# Side-chain swaps in a nanobody against beta-galactosidase

Target, a sequence from beta-galactosidase: MAKMSAKEMSLRAIELYYEGKHDELETILDALRERAPKTHRRTVEHLDSIIHDNAMLDVIGEIELW

Starting nanobody: QVQLVESGGGLVQAGGSLRLSCAASGFTSPPLETRWYRQAPGKEREWVAAISSLSGRTYYADSVKGRFTISRDNAKNTVYLQMNSLKPEDTAVYYCNVLEGLPGGSFTEYWGQGTQVTVSA

Backbone model:
């Protein structure tokens, strides 16, 4: 059985967010909370900050197009 | 089908309190962030507060800090806005807004129908 480190789980969580696989994201975050609570907290705070900052771009009326 | 059901609006005197609720259902994946907006007659819609789904971190517009508190009950899939020390300037239709995540880090927004809050002098 392959065993991911807490760092690898944190990086995988970020990948899952961008892949839109939010059920799998929730599952890996639950596992991370059990194994490495400090890494879990840092990971979810990082993700929430990314999500909130993107949402706030819409609130301030700024839309960036590529 | 995604549904957002807002409640708790009404008429209150200045200095009073109200608690708004936003009950969510029908999402195919967990929501990312729940937000409250408000719109007064003749004005543009204004962001009020937000709560993240992952950590529960809360955010507030400067105009409501210290008076409003956003919170979440995960068991009920419900987000609340506790509004204290209400002022006539808080009079508006209050809207619940939920972000559902999409691939690539974008999101879909869902809106409730709004609930009227009227604060009399």
């Amino acid at each position: 059985m392959a065993k991911m480190s807490a760092k690898e789980m944190s990086l995988r969580a970020i990948e899952l967010y961008y892949e839109g696989k939010h059920d799998e994201l929730e599952t890996i975050l639950d596992a991370l909370r059990e194994r490495a609570p400090k890494t879990h907290r840092r990971t979810v705070e990082h993700l929430d900050s990314i999500i909130h900052d993107n949402a706030m771009l819409d609130v301030i009326g700024e839309i960036e197009l590529w | 089908q995604v549904q957002l059901v807002e409640s708790g609006g009404g008429l209150v005197q200045a200095g009073g309190s109200l608690r708004l609720s936003c009950a969510a259902s029908g999402f195919t994946s967990p929501p990312l962030e729940t937000r409250w907006y408000r719109q007064a007659p003749g004005k543009e819609r204004e962001w009020v507060a937000a709560i993240s789904s992952l950590s529960g971190r809360t955010y507030y517009a400067d105009s409501v800090k210290g008076r409003f508190t956003i919170s979440r009950d995960n068991a009920k899939n419900t987000v609340y806005l506790q509004m204290n020390s209400l002022k006539p300037e808080d009079t508006a239709v209050y809207y619940c807004n939920v972000l559902e995540g999409l691939p690539g880090g974008s999101f879909t927004e869902y809106w409730g129908q709004g609930t009227q809050v009227t604060v009399s002098a």

All structures and binding outcomes here are computational predictions, and none has been measured in an experiment.

## 1. Binder positions 33 and 57

We began with E33->D/R57->Y, numbered sequentially along the chain rather than by an antibody scheme. This variant was expected to reduce affinity. In the starting design, E33 in CDR1 hydrogen-bonded to target H52, while R57 in CDR2 only grazed target E45. The variant could not be placed reliably on the target. Aspartate may have been too short to reach the histidine, but with both swaps made together we could blame neither. The starting design remained the parent sequence.

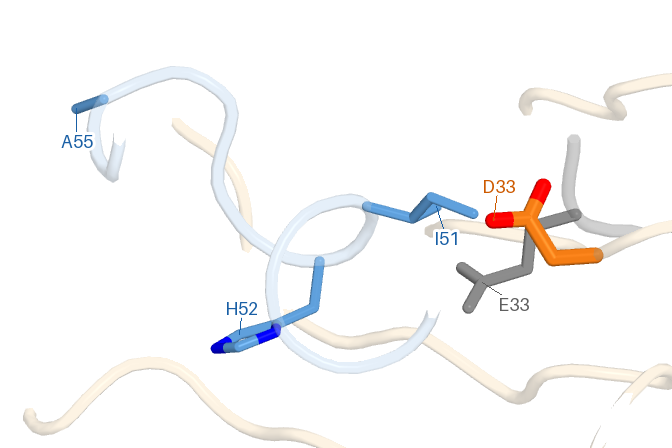
E33->D beside target I51, H52 and A55, with the old side chain gray, the new one orange and target residues blue. Throughout, dashed lines are the polar contacts of just the one model drawn; a bond that most other predictions lack is treated as absent in the text.

## 2. Binder position 107

F107->L, in CDR3, was disfavored by the calculation. The phenylalanine had rested against N54 and A55 of the target, and with leucine the model found no dependable binding arrangement. Both side chains are hydrophobic, so the broad, flat ring may have been what mattered. Phenylalanine stayed.

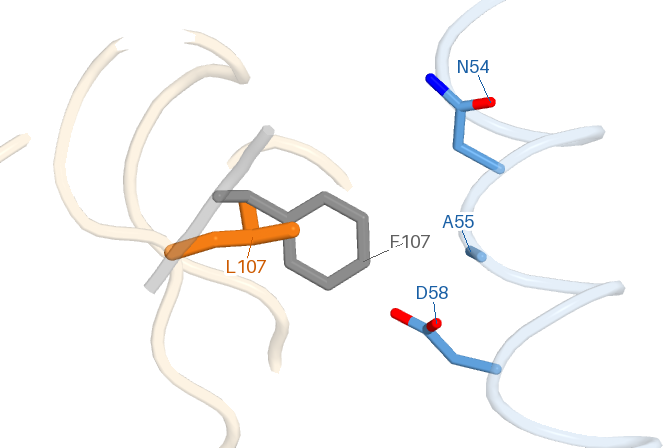
F107->L with target N54, A55 and D58.

## 3. Binder position 59

Y59->D gave a predicted loss. This CDR2 tyrosine had lain against target H52, and without it the docking became uncertain. Aspartate removed an aromatic surface and may also have put negative charge uncomfortably near target D48. The swap was dropped.

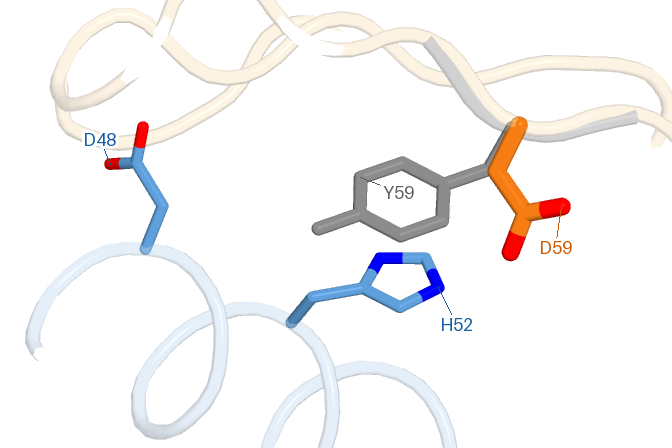
Y59->D, laid onto the parent's pose, with target D48 and H52.

## 4. Binder position 54

L54->F, also in CDR2, was expected to enhance affinity. Leucine had leaned on target L47 alone. Phenylalanine reached L25, L29, V44, L47, D48 and I51 across the target's helices, and its backbone hydrogen-bonded to D48. Elsewhere, binder S29 settled against target H22, and binder S55 against target E45.

Notice how hydrophobic the ring's neighbors were. The likely explanation is that leucine had left a nonpolar pocket underfilled, and the larger side chain buried more of it. This variant became the parent sequence.

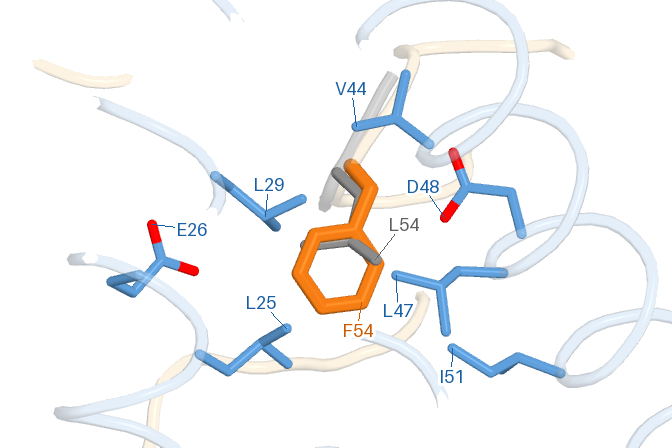
L54->F among target L25, E26, L29, V44, L47, D48 and I51.

## 5. Binder position 32

With L32->I, the nanobody was expected to be a weaker binder. The CDR1 leucine had nestled against target Y17 and I51, whereas the isoleucine variant yielded no trustworthy complex. These side chains are isomers, but isoleucine branches closer to the backbone, so shape probably counted here. Leucine was retained.

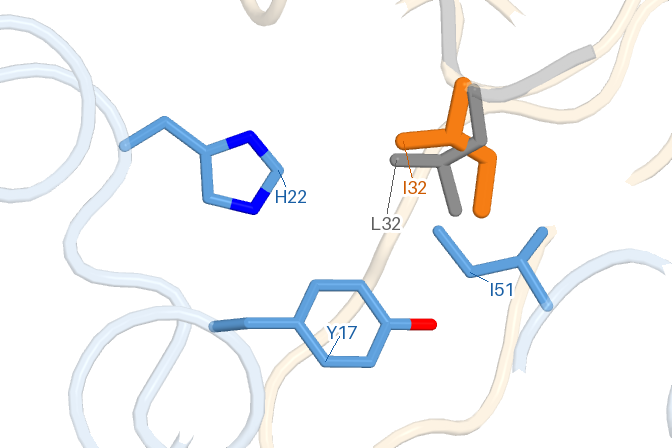
L32->I with target Y17, H22 and I51.

## 6. Binder position 55

S55->R produced a large predicted loss. This CDR2 serine had sat against target V44 and E45 and hydrogen-bonded to target D48 through both its backbone and its hydroxyl. With arginine, no convincing placement emerged. A positive charge might seem a good match for those acidic residues, but the site apparently suited a small donor held close to the backbone. Serine stayed.

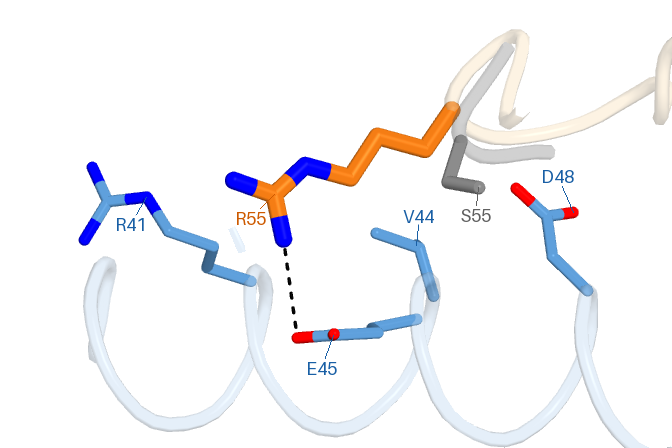
S55->R with target R41, V44, E45 and D48.

## 7. Binder position 30

P30->T, in CDR1, left the predicted affinity essentially unchanged. In this parent the proline had no consistent partner on the target, and threonine added a hydrogen bond to target E26. A new hydrogen bond can be worth little, perhaps because both partners must give up water to form it. The swap was not kept.

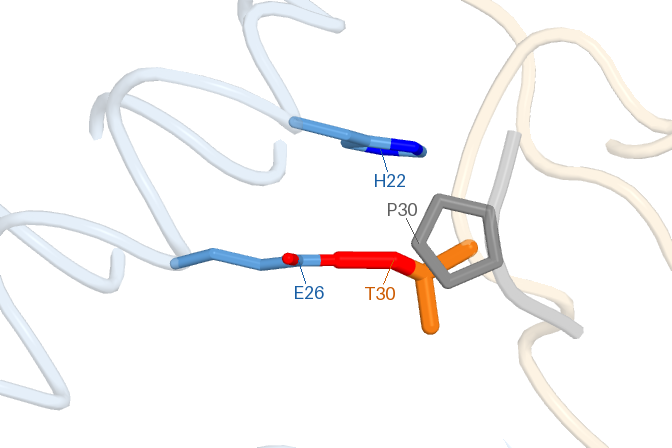
P30->T with target H22 and E26.

## 8. Binder positions 30 and 52

P30->I/S52->G was far superior by the score. Isoleucine made contact with target H22, which the proline had not steadily done. In CDR2, serine had pressed against target D48, while glycine scarcely met it. Instead, the backbones of binder S53 and G56 gained hydrogen bonds to D48, and framework W47 came against target H52.

There were costs. Binder S29 left target H22, binder F54 no longer leaned on target D48, and binder G104 lost its backbone bond to target Y18. Plausibly, glycine let the loop close around the aspartate while isoleucine added nonpolar contact, though this variant alone could not divide the credit. Both swaps entered the parent sequence.

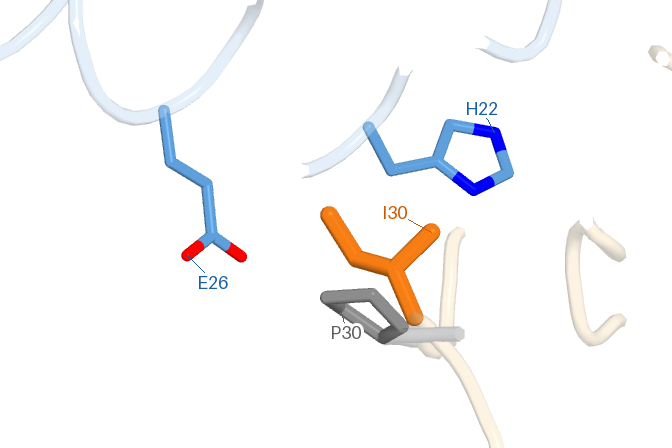
P30->I with target H22 and E26.

## 9. Binder position 53

For S53->T, the calculation showed no real preference. Either CDR2 residue bonded to target D48 through its backbone, which presumably made the extra methyl group unimportant. Binder R57 lost its backbone bond to D48, while in CDR3, P103 met target G20, G104 bonded to target Y18 and F107 touched target A55. These shifts seemed to balance, and serine stayed.

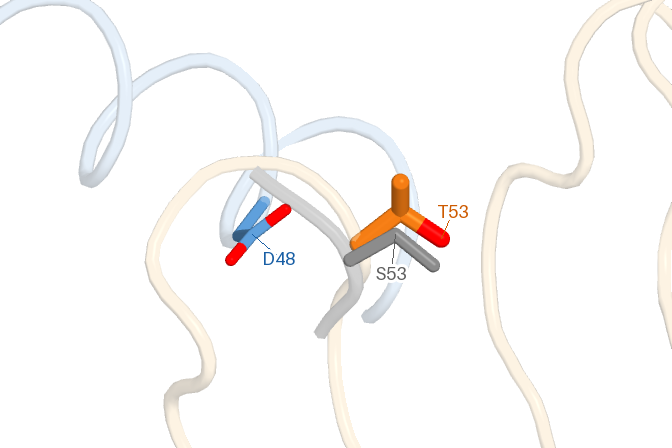
S53->T with target D48.

## 10. Binder position 31

P31->I brought a predicted gain. Neither residue at this CDR1 position made lasting contact with the target, and binder S29 actually lost a hydrogen bond to target H22. The contacts therefore did not explain the result. Removing proline's backbone constraint may have helped the loop settle, but that is conjecture. The variant became the parent sequence.

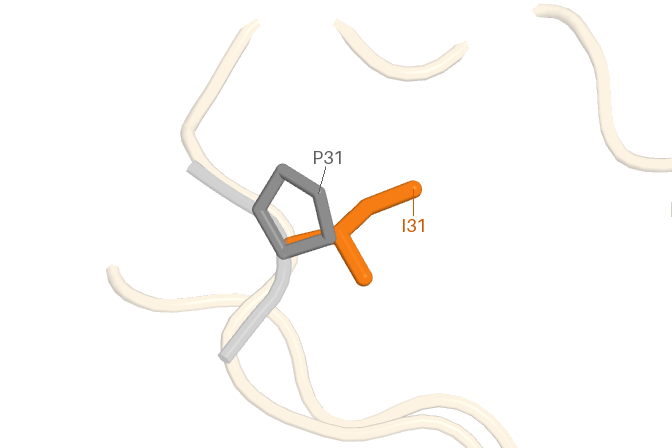
P31->I, with no target residue near enough to draw.

## 11. Binder positions 32 and 101

L32->M/G101->T was expected to reduce affinity sharply. Methionine kept leucine's contacts with target Y17 and I51. In CDR3, threonine lay against target H22 and hydrogen-bonded to it, where glycine had only brushed it.

Locally that looked attractive, but the backbone bonds from binder R57 to target D48 and from binder G104 to target G20 disappeared, as did the contact between binder F107 and target Y17. Replacing a flexible glycine may have distorted CDR3, although methionine could also have been responsible. Neither swap was kept.

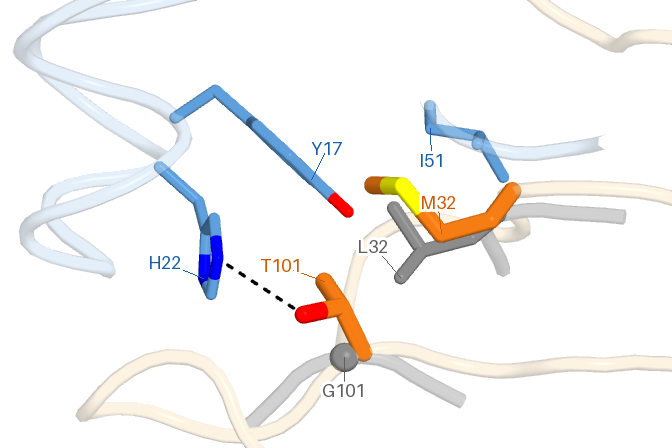
L32->M/G101->T with target Y17, H22 and I51.

## 12. Binder position 102

L102->F was inferior by the score. This CDR3 leucine had only skimmed target G20 and H22, and phenylalanine did no more, while binder G104 lost its backbone bond to G20. Unlike at binder position 54, the ring apparently found no pocket to fill and may simply have disturbed its loop. Leucine remained.

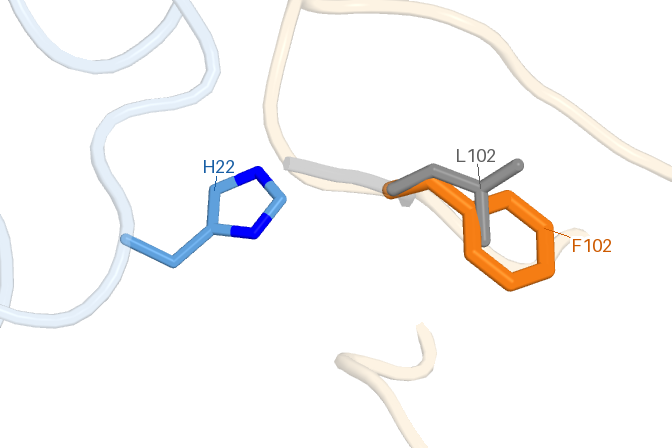
L102->F with target H22.

## 13. Binder position 33

E33->D, this time alone, was disfavored by the calculation. Glutamate had both lain against target H52 and hydrogen-bonded to it, whereas aspartate made only glancing contact with target I51, H52 and A55. The binder's R57 and G104 lost their backbone bonds to target D48 and G20, and F107 left target Y17. New contacts from P103, G104 and F107 to target G20, Y18 and A55, respectively, did not compensate.

The charge was the same, so the shorter reach was the probable cause. Glutamate stayed.

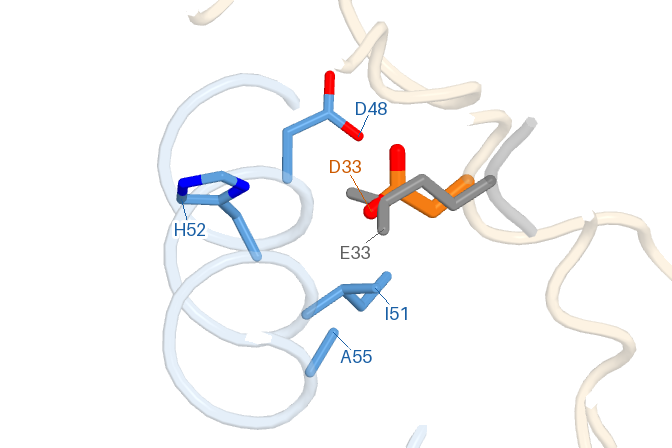
E33->D with target D48, I51, H52 and A55.

## 14. Binder position 52

The reversal G52->S was expected to give a weaker binder. Serine again pressed against target D48, the backbone bonds from binder S53 and G56 to D48 vanished, and framework W47 left target H52. Binder S29, F54 and P103 picked up contacts with target H22, D48 and G20, respectively, but evidently these were not enough.

Here we had glycine's contribution in isolation. It supported the idea that having no side chain let the loop's backbone engage the aspartate. Glycine was retained.

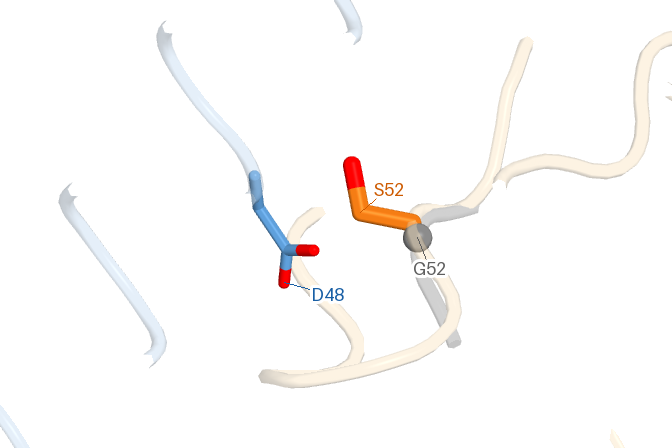
G52->S with target D48.

## 15. Binder position 102

L102->S resulted in a predicted loss. Leucine's light touch on target G20 and H22 gave way to a backbone hydrogen bond to H22, so the contacts offered no clear explanation. With both a larger and a smaller residue disfavored, leucine may have been helping to shape CDR3 itself. The parent sequence was unchanged.

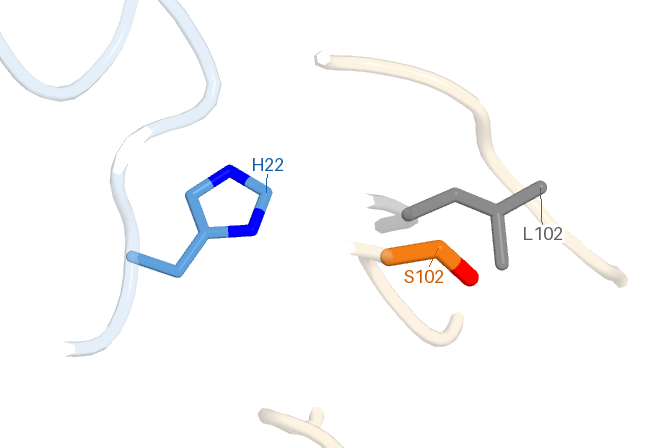
L102->S with target H22.

## 16. Binder position 33

E33->K was expected to lower affinity. Lysine preserved both the hydrogen bond and the close contact with target H52, and also reached target I51. However, binder W47 left H52, and binder R57 and G104 lost their backbone bonds to target D48 and G20. Binder S29, P103 and G104 gained contacts with target H22, G20 and Y18, respectively.

Aspartate had offered the charge without the length, and lysine offered length with the opposite charge. The position seemed to need both reach and acidity, and glutamate stayed.

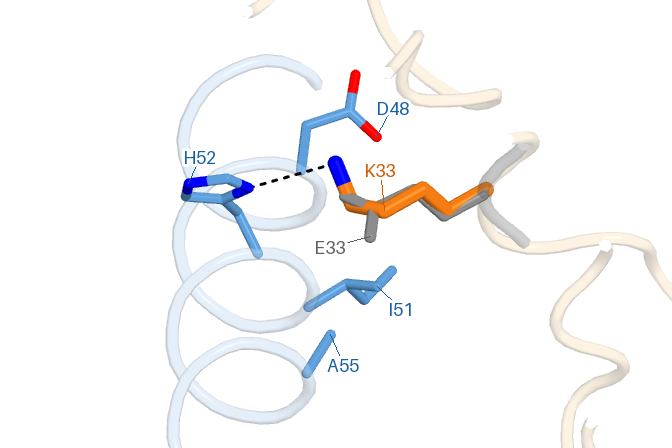
E33->K with target D48, I51, H52 and A55.

## 17. Binder positions 54 and 105

F54->Y/G105->R was strongly disfavored by the calculation. Tyrosine kept phenylalanine's hydrophobic neighbors and its backbone bond to target D48. In CDR3, glycine had hovered near target Y18, E19 and G20, while arginine lay against target Y18 and W66. The nanobody shifted on the target, binder G104 lost its backbone bond to target G20, and binder F107 left target Y17.

A hydroxyl in a nonpolar pocket could have been costly, as could a bulky residue in place of glycine, and we could not separate the two. Both swaps were discarded.

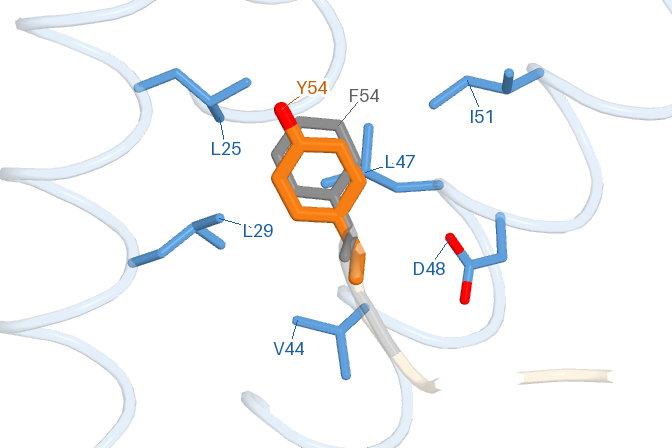
F54->Y with target L25, L29, V44, L47, D48 and I51.

## What the predictions favor

The best design carried P30->I/P31->I/S52->G/L54->F. It was far superior to the start by the score, and its interface was modeled with confidence.

Final nanobody: QVQLVESGGGLVQAGGSLRLSCAASGFTSIILETRWYRQAPGKEREWVAAIGSFSGRTYYADSVKGRFTISRDNAKNTVYLQMNSLKPEDTAVYYCNVLEGLPGGSFTEYWGQGTQVTVSA

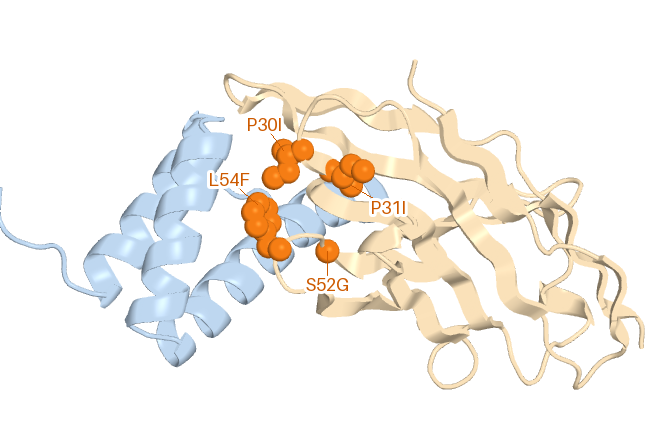
The final complex, with the target pale blue, the binder pale orange and the side chains that differ from the start as orange spheres.

So what does this target want? The predictions favored a large nonpolar ring at binder position 54, filling the pocket lined by target L25, L29, V44, L47 and I51. Next to it, they favored a CDR2 whose backbone, from S53 through R57, surrounded target D48, with glycine at 52 and a small hydroxyl side chain at 55.

Target H52 was best served by the binder's glutamate at 33, flanked by aromatic W47 and Y59. Binder L32 and F107 covered target Y17, I30 met target H22, and the G104 backbone paired with target G20. Isoleucine at 31 and leucine at 102 were preferred for reasons the contacts did not reveal.

The calculations argued against shortening or reversing the charge of binder E33, putting arginine at 55, branching early at 32, or giving up the rings at 59 and 107. Replacing the CDR3 glycines also deserves caution, although those swaps were only tried in pairs. Above all, a new hydrogen bond did not by itself bring a predicted gain, so judge each swap by what happens across the whole interface.